The target was ferrous iron transport protein A from Pseudomonadaceae, possibly a single domain of it.

Target sequence: MQIHEGECRVGDVLSLNILEGKASNELMHLLLTHGIEIEVVSILGDTVKLVVRAPQKMLIVEELAALP

Starting nanobody (VHH) binder, numbered sequentially along the chain: QVQLVESGGGLVQAGGSLRLSCAASGRTSSINVMGWYRQAPGKQRELVAAISIRGSTSYGDFVKGRFTISRGNAKNTVYLQMNSLSVEDTAVYYCAAGASPDGRRPIIGGLEMDYWGQGTQVTVSS

Backbone model:
Amino acid sequence: MQIHEGECRVGDVLSLNILEGKASNELMHLLLTHGIEIEVVSILGDTVKLVVRAPQKMLIVEELAALP
Amino acid sequence: QVQLVESGGGLVQAGGSLRLSCAASGRTSSINVMGWYRQAPGKQRELVAAISIRGSTSYGDFVKGRFTISRGNAKNTVYLQMNSLSVEDTAVYYCAAGASPDGRRPIIGGLEMDYWGQGTQVTVSS
């Protein structure tokens, strides 16, 4: 399992993906026993602080609404 | 095209602390995530900590708040502060870095990093 901490604003996307060829019995077992948890830690103005708990082999991608 | 150099490993007693450092050199402008993996003998390599250019972090759940990753902006350097070490933390610790050609998508966990250091041994004695 991994614990990801990040901040999001309206229009941002947080994607959780399984890459081609990375689906494994271990990954499926973790999904069946623990799932994916997304915790809203705080909301301050237009910013949401999130904590995501997911299998280590799952890809977490942050996409901002406006390209920096 | 990117070289990663780890430092700060060594022998420490249980309950002690270490600080690992990793410096990236070469064509570093495309690096958007850096972090640390570890591997103990007979175990799979596992994520310890990663930090994106945006400051978002990921930790292995075994870290349980004991380790903190941080990044030095001007030096392409990451640090891993390791506190409350136990014998189970004994492993080779590898610095790793990932690059994205488009720069928009920090990749944390689940994907092998593009660049790897040679590793530094951390040994925790009881």

All structures and binding changes came from computational modelling of the interfaces, and none was measured.

In round 1, the binder underwent S56→P in CDR2, and its complex with the target was predicted to form less readily. S56 had made a hydrogen bond to target E62, whereas the proline variant could not be placed reliably on the target. Proline has neither a hydroxyl nor a backbone NH to offer a carboxylate, so losing that bond was a plausible cause, as was strain in the loop. The starting design remained the incumbent, the best design so far.

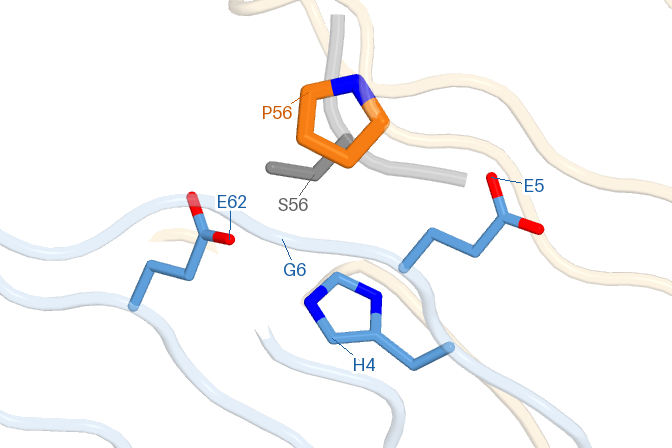
S56→P is shown beside target H4, E5, G6 and E62, with the old side chain in gray, the new one in orange and target residues in blue. Dashes in these pictures mark polar contacts in a single prediction; the description keeps to bonds found in a majority of the models.

In round 2, the G110→R form, altered in CDR3, probably performed worse than the incumbent in the predictions. G110 had only grazed target Q56, M58 and L59, and with arginine there the binding mode became uncertain. A long side chain may have been hard to accommodate where the loop ran close to the target. Glycine was retained.

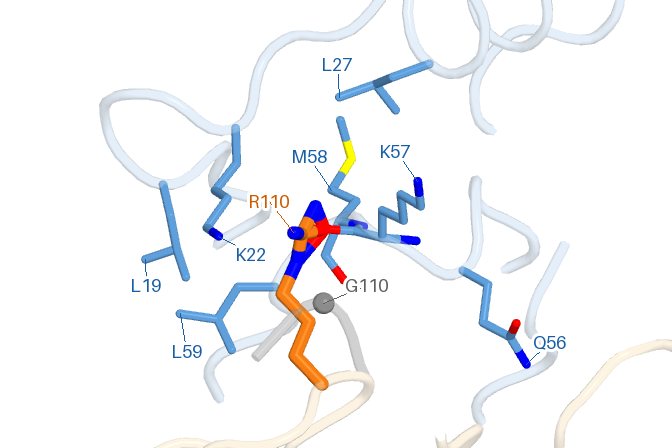
G110→R is shown with target L19, K22, L27, Q56, K57, M58 and L59.

With P106→K introduced into CDR3 in round 3, the binder was predicted to bind more tightly. P106 had packed against target E62, while the lysine made no persistent contact, and binder framework residue D61 also lost its packing against target I3. The contacts therefore did not explain the gain, although removing proline may have freed the loop backbone to sit more favorably. This variant became the incumbent.

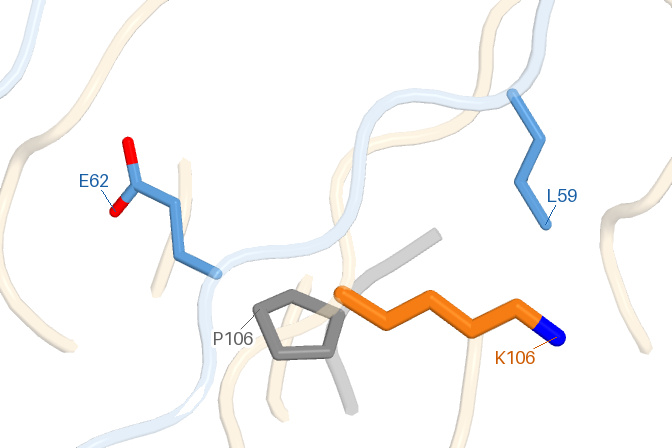
P106→K is shown with target L59 and E62.

Where I53→S/T57→I was made in CDR2 in round 4, the computed affinity was roughly preserved. Binder position 53 had no lasting contact with the target as either residue. I57 kept the main-chain hydrogen bond that threonine had made with target E5, but lost the bond to target H4. Pairing between backbones depends little on the side chain, which may explain the tolerance. Neither substitution was carried forward.

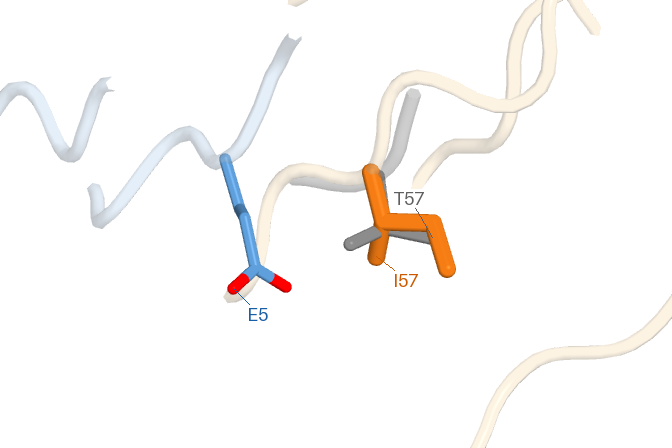
T57→I is shown with target E5.

Round 5 tested R105→G in CDR3, and the prediction was, in short, far worse. R105 had formed a salt bridge with target E63 in the starting design, but in the incumbent it only brushed target V61 and E62. The glycine variant had no well-defined placement. Such light contacts did not account for so large a loss, and added flexibility in the loop may have contributed. Arginine stayed.

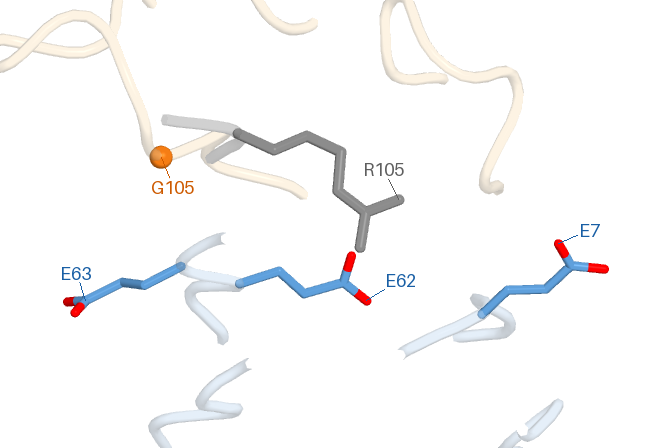
R105→G is shown with target E7, E62 and E63, with the variant laid onto the earlier design's pose.

Predicted binding after S56→I/Y59→L, both in CDR2, was much weaker in round 6. Binder S56 had hydrogen-bonded to target E62, and the backbone of Y59 had paired with that of target I3. No dependable complex emerged for the variant, which was discarded. Isoleucine, like proline before it, removed the hydroxyl at position 56, but that effect could not be separated from the loss of the tyrosine.

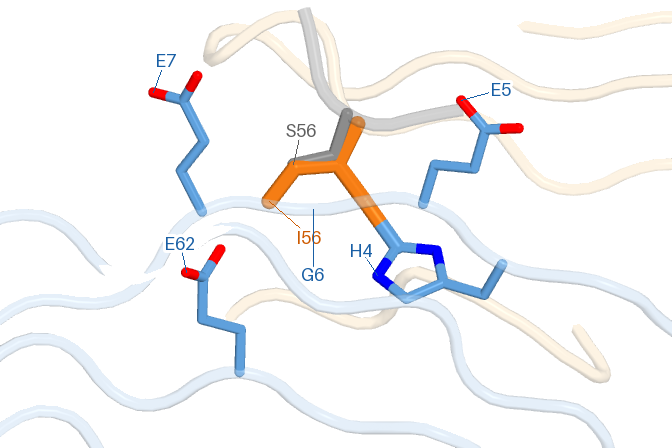
S56→I is shown with target H4, E5, G6, E7 and E62.

When the binder underwent S58→A in CDR2 in round 7, the complex was expected to form far less readily. S58 had both hydrogen-bonded to target H4 and packed against it, and the alanine variant found no clear position on the target. Alanine differs from serine only in lacking the hydroxyl, so the result suggested that the polar contact with the histidine mattered greatly. The incumbent was unchanged.

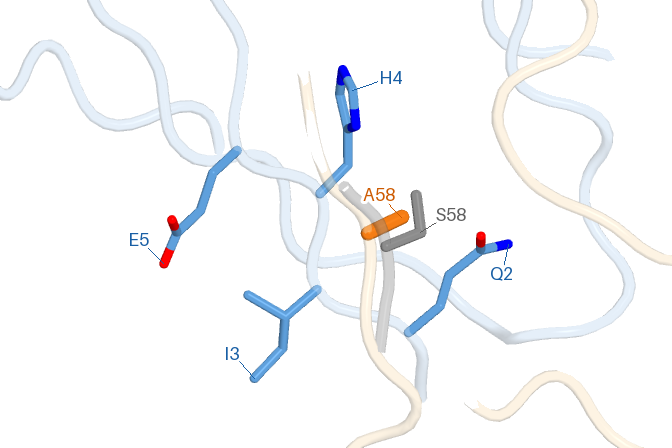
S58→A is shown with target Q2, I3, H4 and E5.

In round 8, the G103→L form, altered in CDR3, was predicted to perform worse than the incumbent. G103 had made only glancing contact with target L67, and the modelled complex with leucine was too uncertain to assign contacts. A nearby target leucine was apparently not enough to reward a hydrophobic side chain here, and the substitution was dropped.

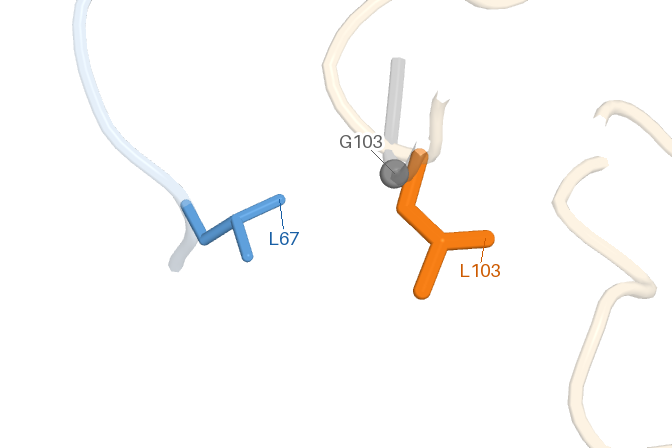
G103→L is shown with target L67.

With G103→V at the same position in round 9, the binder was modelled as binding much more loosely. The marginal contact with target L67 again gave way to an unresolved binding mode. Valine branches next to the backbone and restricts its conformation more than leucine does, which may explain the larger penalty, though the contacts offered no evidence on this. The incumbent stood.

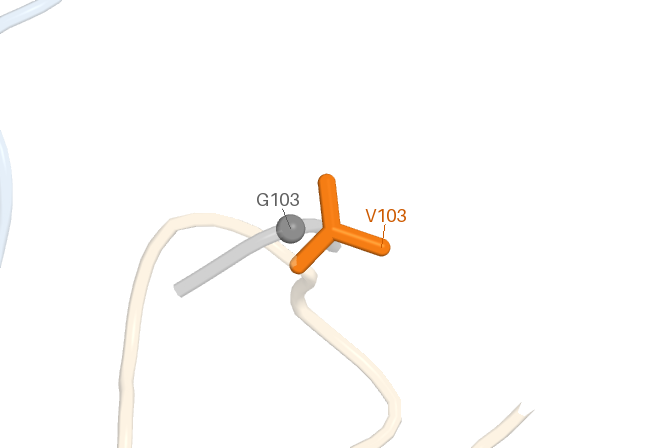
G103→V is shown with no target residue close enough to be drawn.

Where D102→N/G109→P was made in CDR3 in round 10, predicted affinity fell sharply. D102 had had no consistent target contact, while G109 had lain lightly against target Q2, M58, L59 and I60. The variant could not be positioned with confidence and was set aside. Proline seemed the likelier cause, since it removes a backbone NH and constrains the chain beside a target strand, but neither substitution was tested alone.

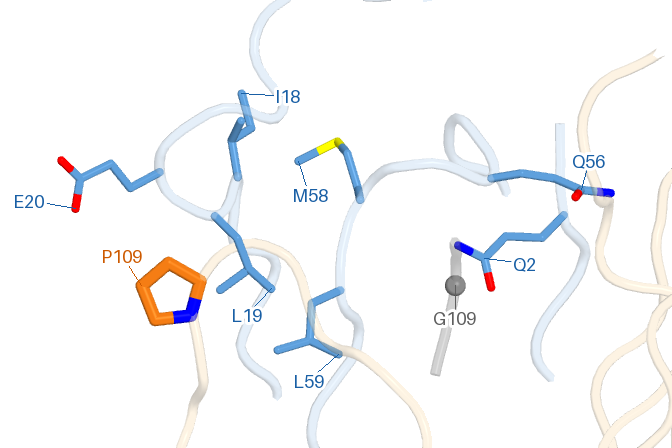
G109→P is shown with target Q2, I18, L19, E20, Q56, M58 and L59, with the variant laid onto the earlier design's pose.

Round 11 combined CDR2 and CDR3 changes in T57→K/R104→T, and the predicted effect was essentially neutral. K57 retained the backbone pairing with target E5 and lost the bond to target H4, just as isoleucine had. R104 had only skimmed target E62 and E63, whereas T104 made a main-chain hydrogen bond with target L64. The two changes may have offset each other, or each may have mattered little. Neither was kept.

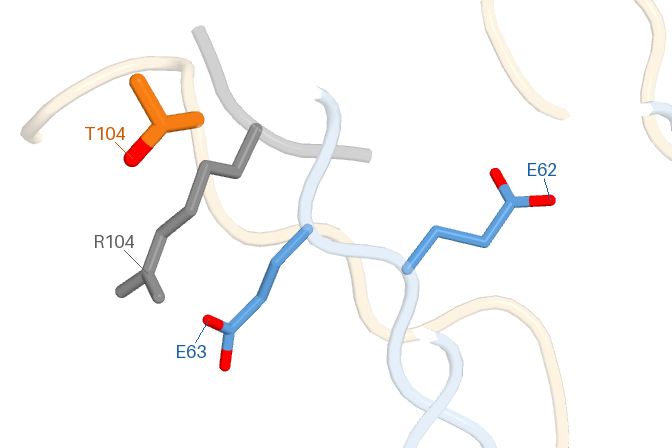
R104→T is shown with target E62 and E63.

Computed binding after G98→L/G110→E, both in CDR3, was far weaker in round 12. G98 had made no stable contact with the target, G110 had just reached target Q56, and the variant yielded no trustworthy complex. Together with the arginine result, this was consistent with position 110 favoring glycine over a long side chain of either charge. Leucine at position 98 could also have disturbed the base of the loop. Both glycines were retained.

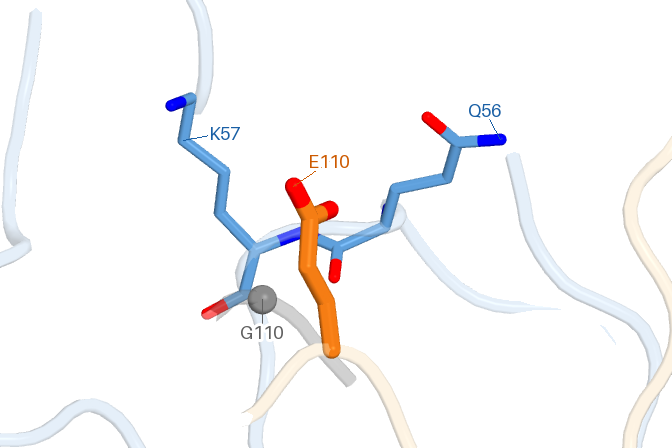
G110→E is shown with target Q56 and K57.

When the binder underwent G103→R/K106→I in CDR3 in round 13, its complex was predicted to form far more readily. R103, like the glycine, made only slight contact with target L67. I106, however, formed a main-chain hydrogen bond with target E62, where lysine had had no regular partner. Neighboring binder residues gained packing, R104 against target L64, I107 against target V61 and I108 against target I60, although binder S58 lost its packing against target H4.

Isoleucine favors an extended backbone and may have helped CDR3 lie along the target strand. Arginine, being charged and flexible, may have suited a peripheral position on this acidic target better than leucine or valine had. Neither substitution was isolated, so the gain belonged to the pair, and both were carried forward in the new incumbent.

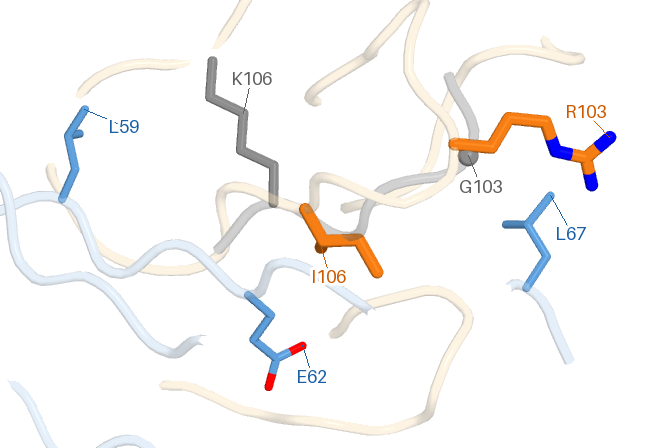
G103→R/K106→I is shown with target L59, E62 and L67.

In round 14, the S58→Y/R104→L form, changed in CDR2 and CDR3, performed far worse than the incumbent in the predictions. Binder S58 had hydrogen-bonded to target H4, while R104 had paired with the backbone of target L64 and packed against target L64, A66 and L67. The variant had no reliable binding mode and was rejected. Because alanine at position 58 had been damaging and threonine at 104 tolerated in an earlier pair, replacing the serine was the more suspect change. R104 had since become more engaged, however, so both could have contributed.

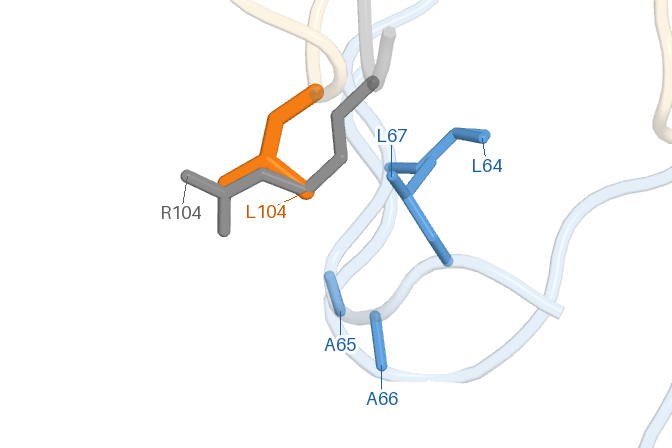
R104→L is shown with target L64, A65, A66 and L67.

With T57→H/I106→N placed in CDR2 and CDR3 in round 15, the binder was predicted to bind about as before. H57 preserved the backbone bonds to target H4 and E5 and added hydrogen bonding and packing with E5. N106 kept the main-chain pairing with target E62 and made a further hydrogen bond to it. Elsewhere, binder S58 regained packing against target H4, but binder R104 and I107 lost packing against target L67 and L59, respectively. The new contacts may have been balanced by the lost ones, and the pairing at position 106 evidently did not require isoleucine. The incumbent was retained.

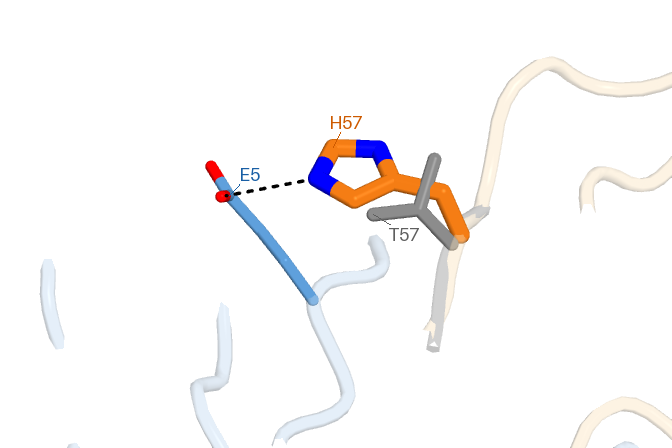
T57→H is shown with target E5.

Where I107→L was made in CDR3 in round 16, the computed affinity declined. Leucine packed against target L59 and V61 as isoleucine had, but binder L111 lost its packing against target Q56 and K57. Since the two isomers differ in branching rather than size, a small change of fit on this hydrophobic patch may have shifted the loop farther along. Isoleucine was kept.

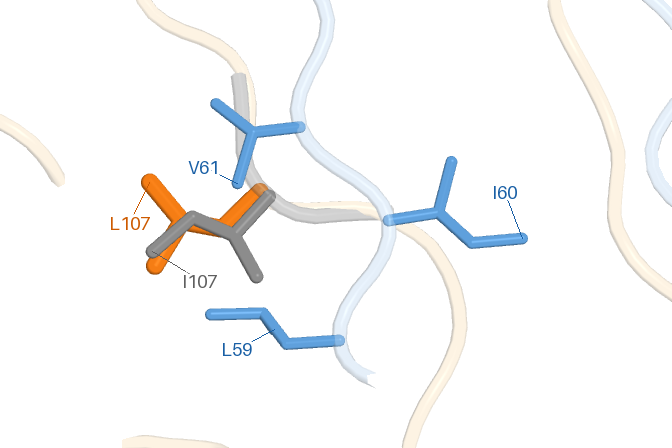
I107→L is shown with target L59, I60 and V61.

Round 17 tested R105→E in CDR3, and the prediction was, in a word, worse. Both residues packed against target V61, but the arginine's salt bridge with target E63 was replaced by a close approach of like charges. Binder R54 gained a salt bridge with target E62, while binder L111 lost packing against target Q56. Exchanging attraction for repulsion at E63 was the most likely cause of the loss, and the substitution was not adopted.

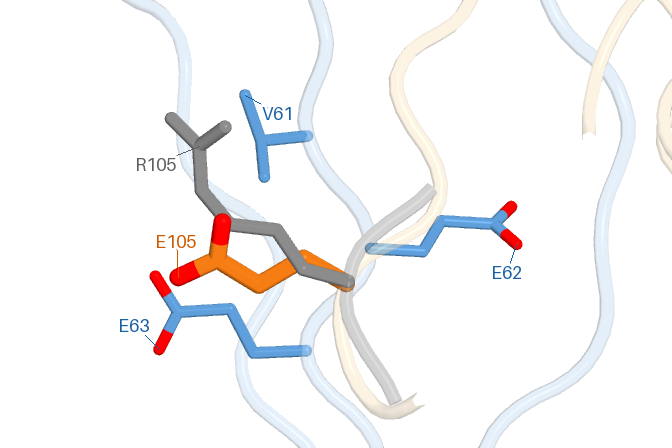
R105→E is shown with target V61, E62 and E63.

The best design overall was the incumbent from round 13, which differed from the start by G103→R/P106→I. It was predicted to bind far better than the starting design, and its interface was modelled with confidence.

Final binder sequence: QVQLVESGGGLVQAGGSLRLSCAASGRTSSINVMGWYRQAPGKQRELVAAISIRGSTSYGDFVKGRFTISRGNAKNTVYLQMNSLSVEDTAVYYCAAGASPDRRRIIIGGLEMDYWGQGTQVTVSS

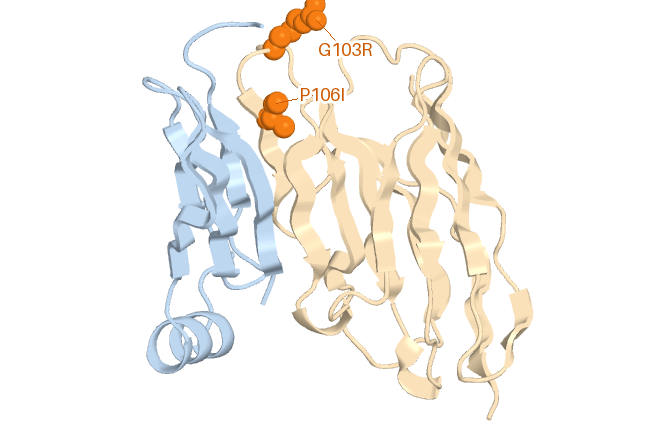
The whole final complex is shown with the target in pale blue, the binder in pale orange and the side chains that differ from the start as orange spheres.

Taken together, the predictions favored a binder that paired its backbone with two stretches of the target. Binder T57, Y59 and D61 ran along target E5, I3 and M1, while CDR3 residues 104 to 110 ran along target L64, E62, I60 and M58. Beyond that segment, binder L111 packed against target Q56 and K57, and binder E112 formed a salt bridge with target K22, though neither position was varied. In CDR2, the predictions favored small hydroxyl-bearing residues, with S56 facing target E62 and S58 facing target H4. Position 57 was permissive, keeping its backbone pairing as isoleucine, lysine or histidine in paired substitutions.

In CDR3, the predictions favored a positive side chain at 105 opposite target E63, isoleucine at 107 against target L59 and V61, and a residue other than proline at 106, whose backbone could pair with target E62. The best combination placed isoleucine at 106 together with arginine at 103, with R104 and I108 packed against target L64 and I60. The changes to avoid were proline at 56, loss of the hydroxyl at 58, leucine or valine at 103, glycine or glutamate at 105, and leucine at 107. On less certain evidence, the glycines at 109 and 110, where the loop lay close against the target, were also best left in place.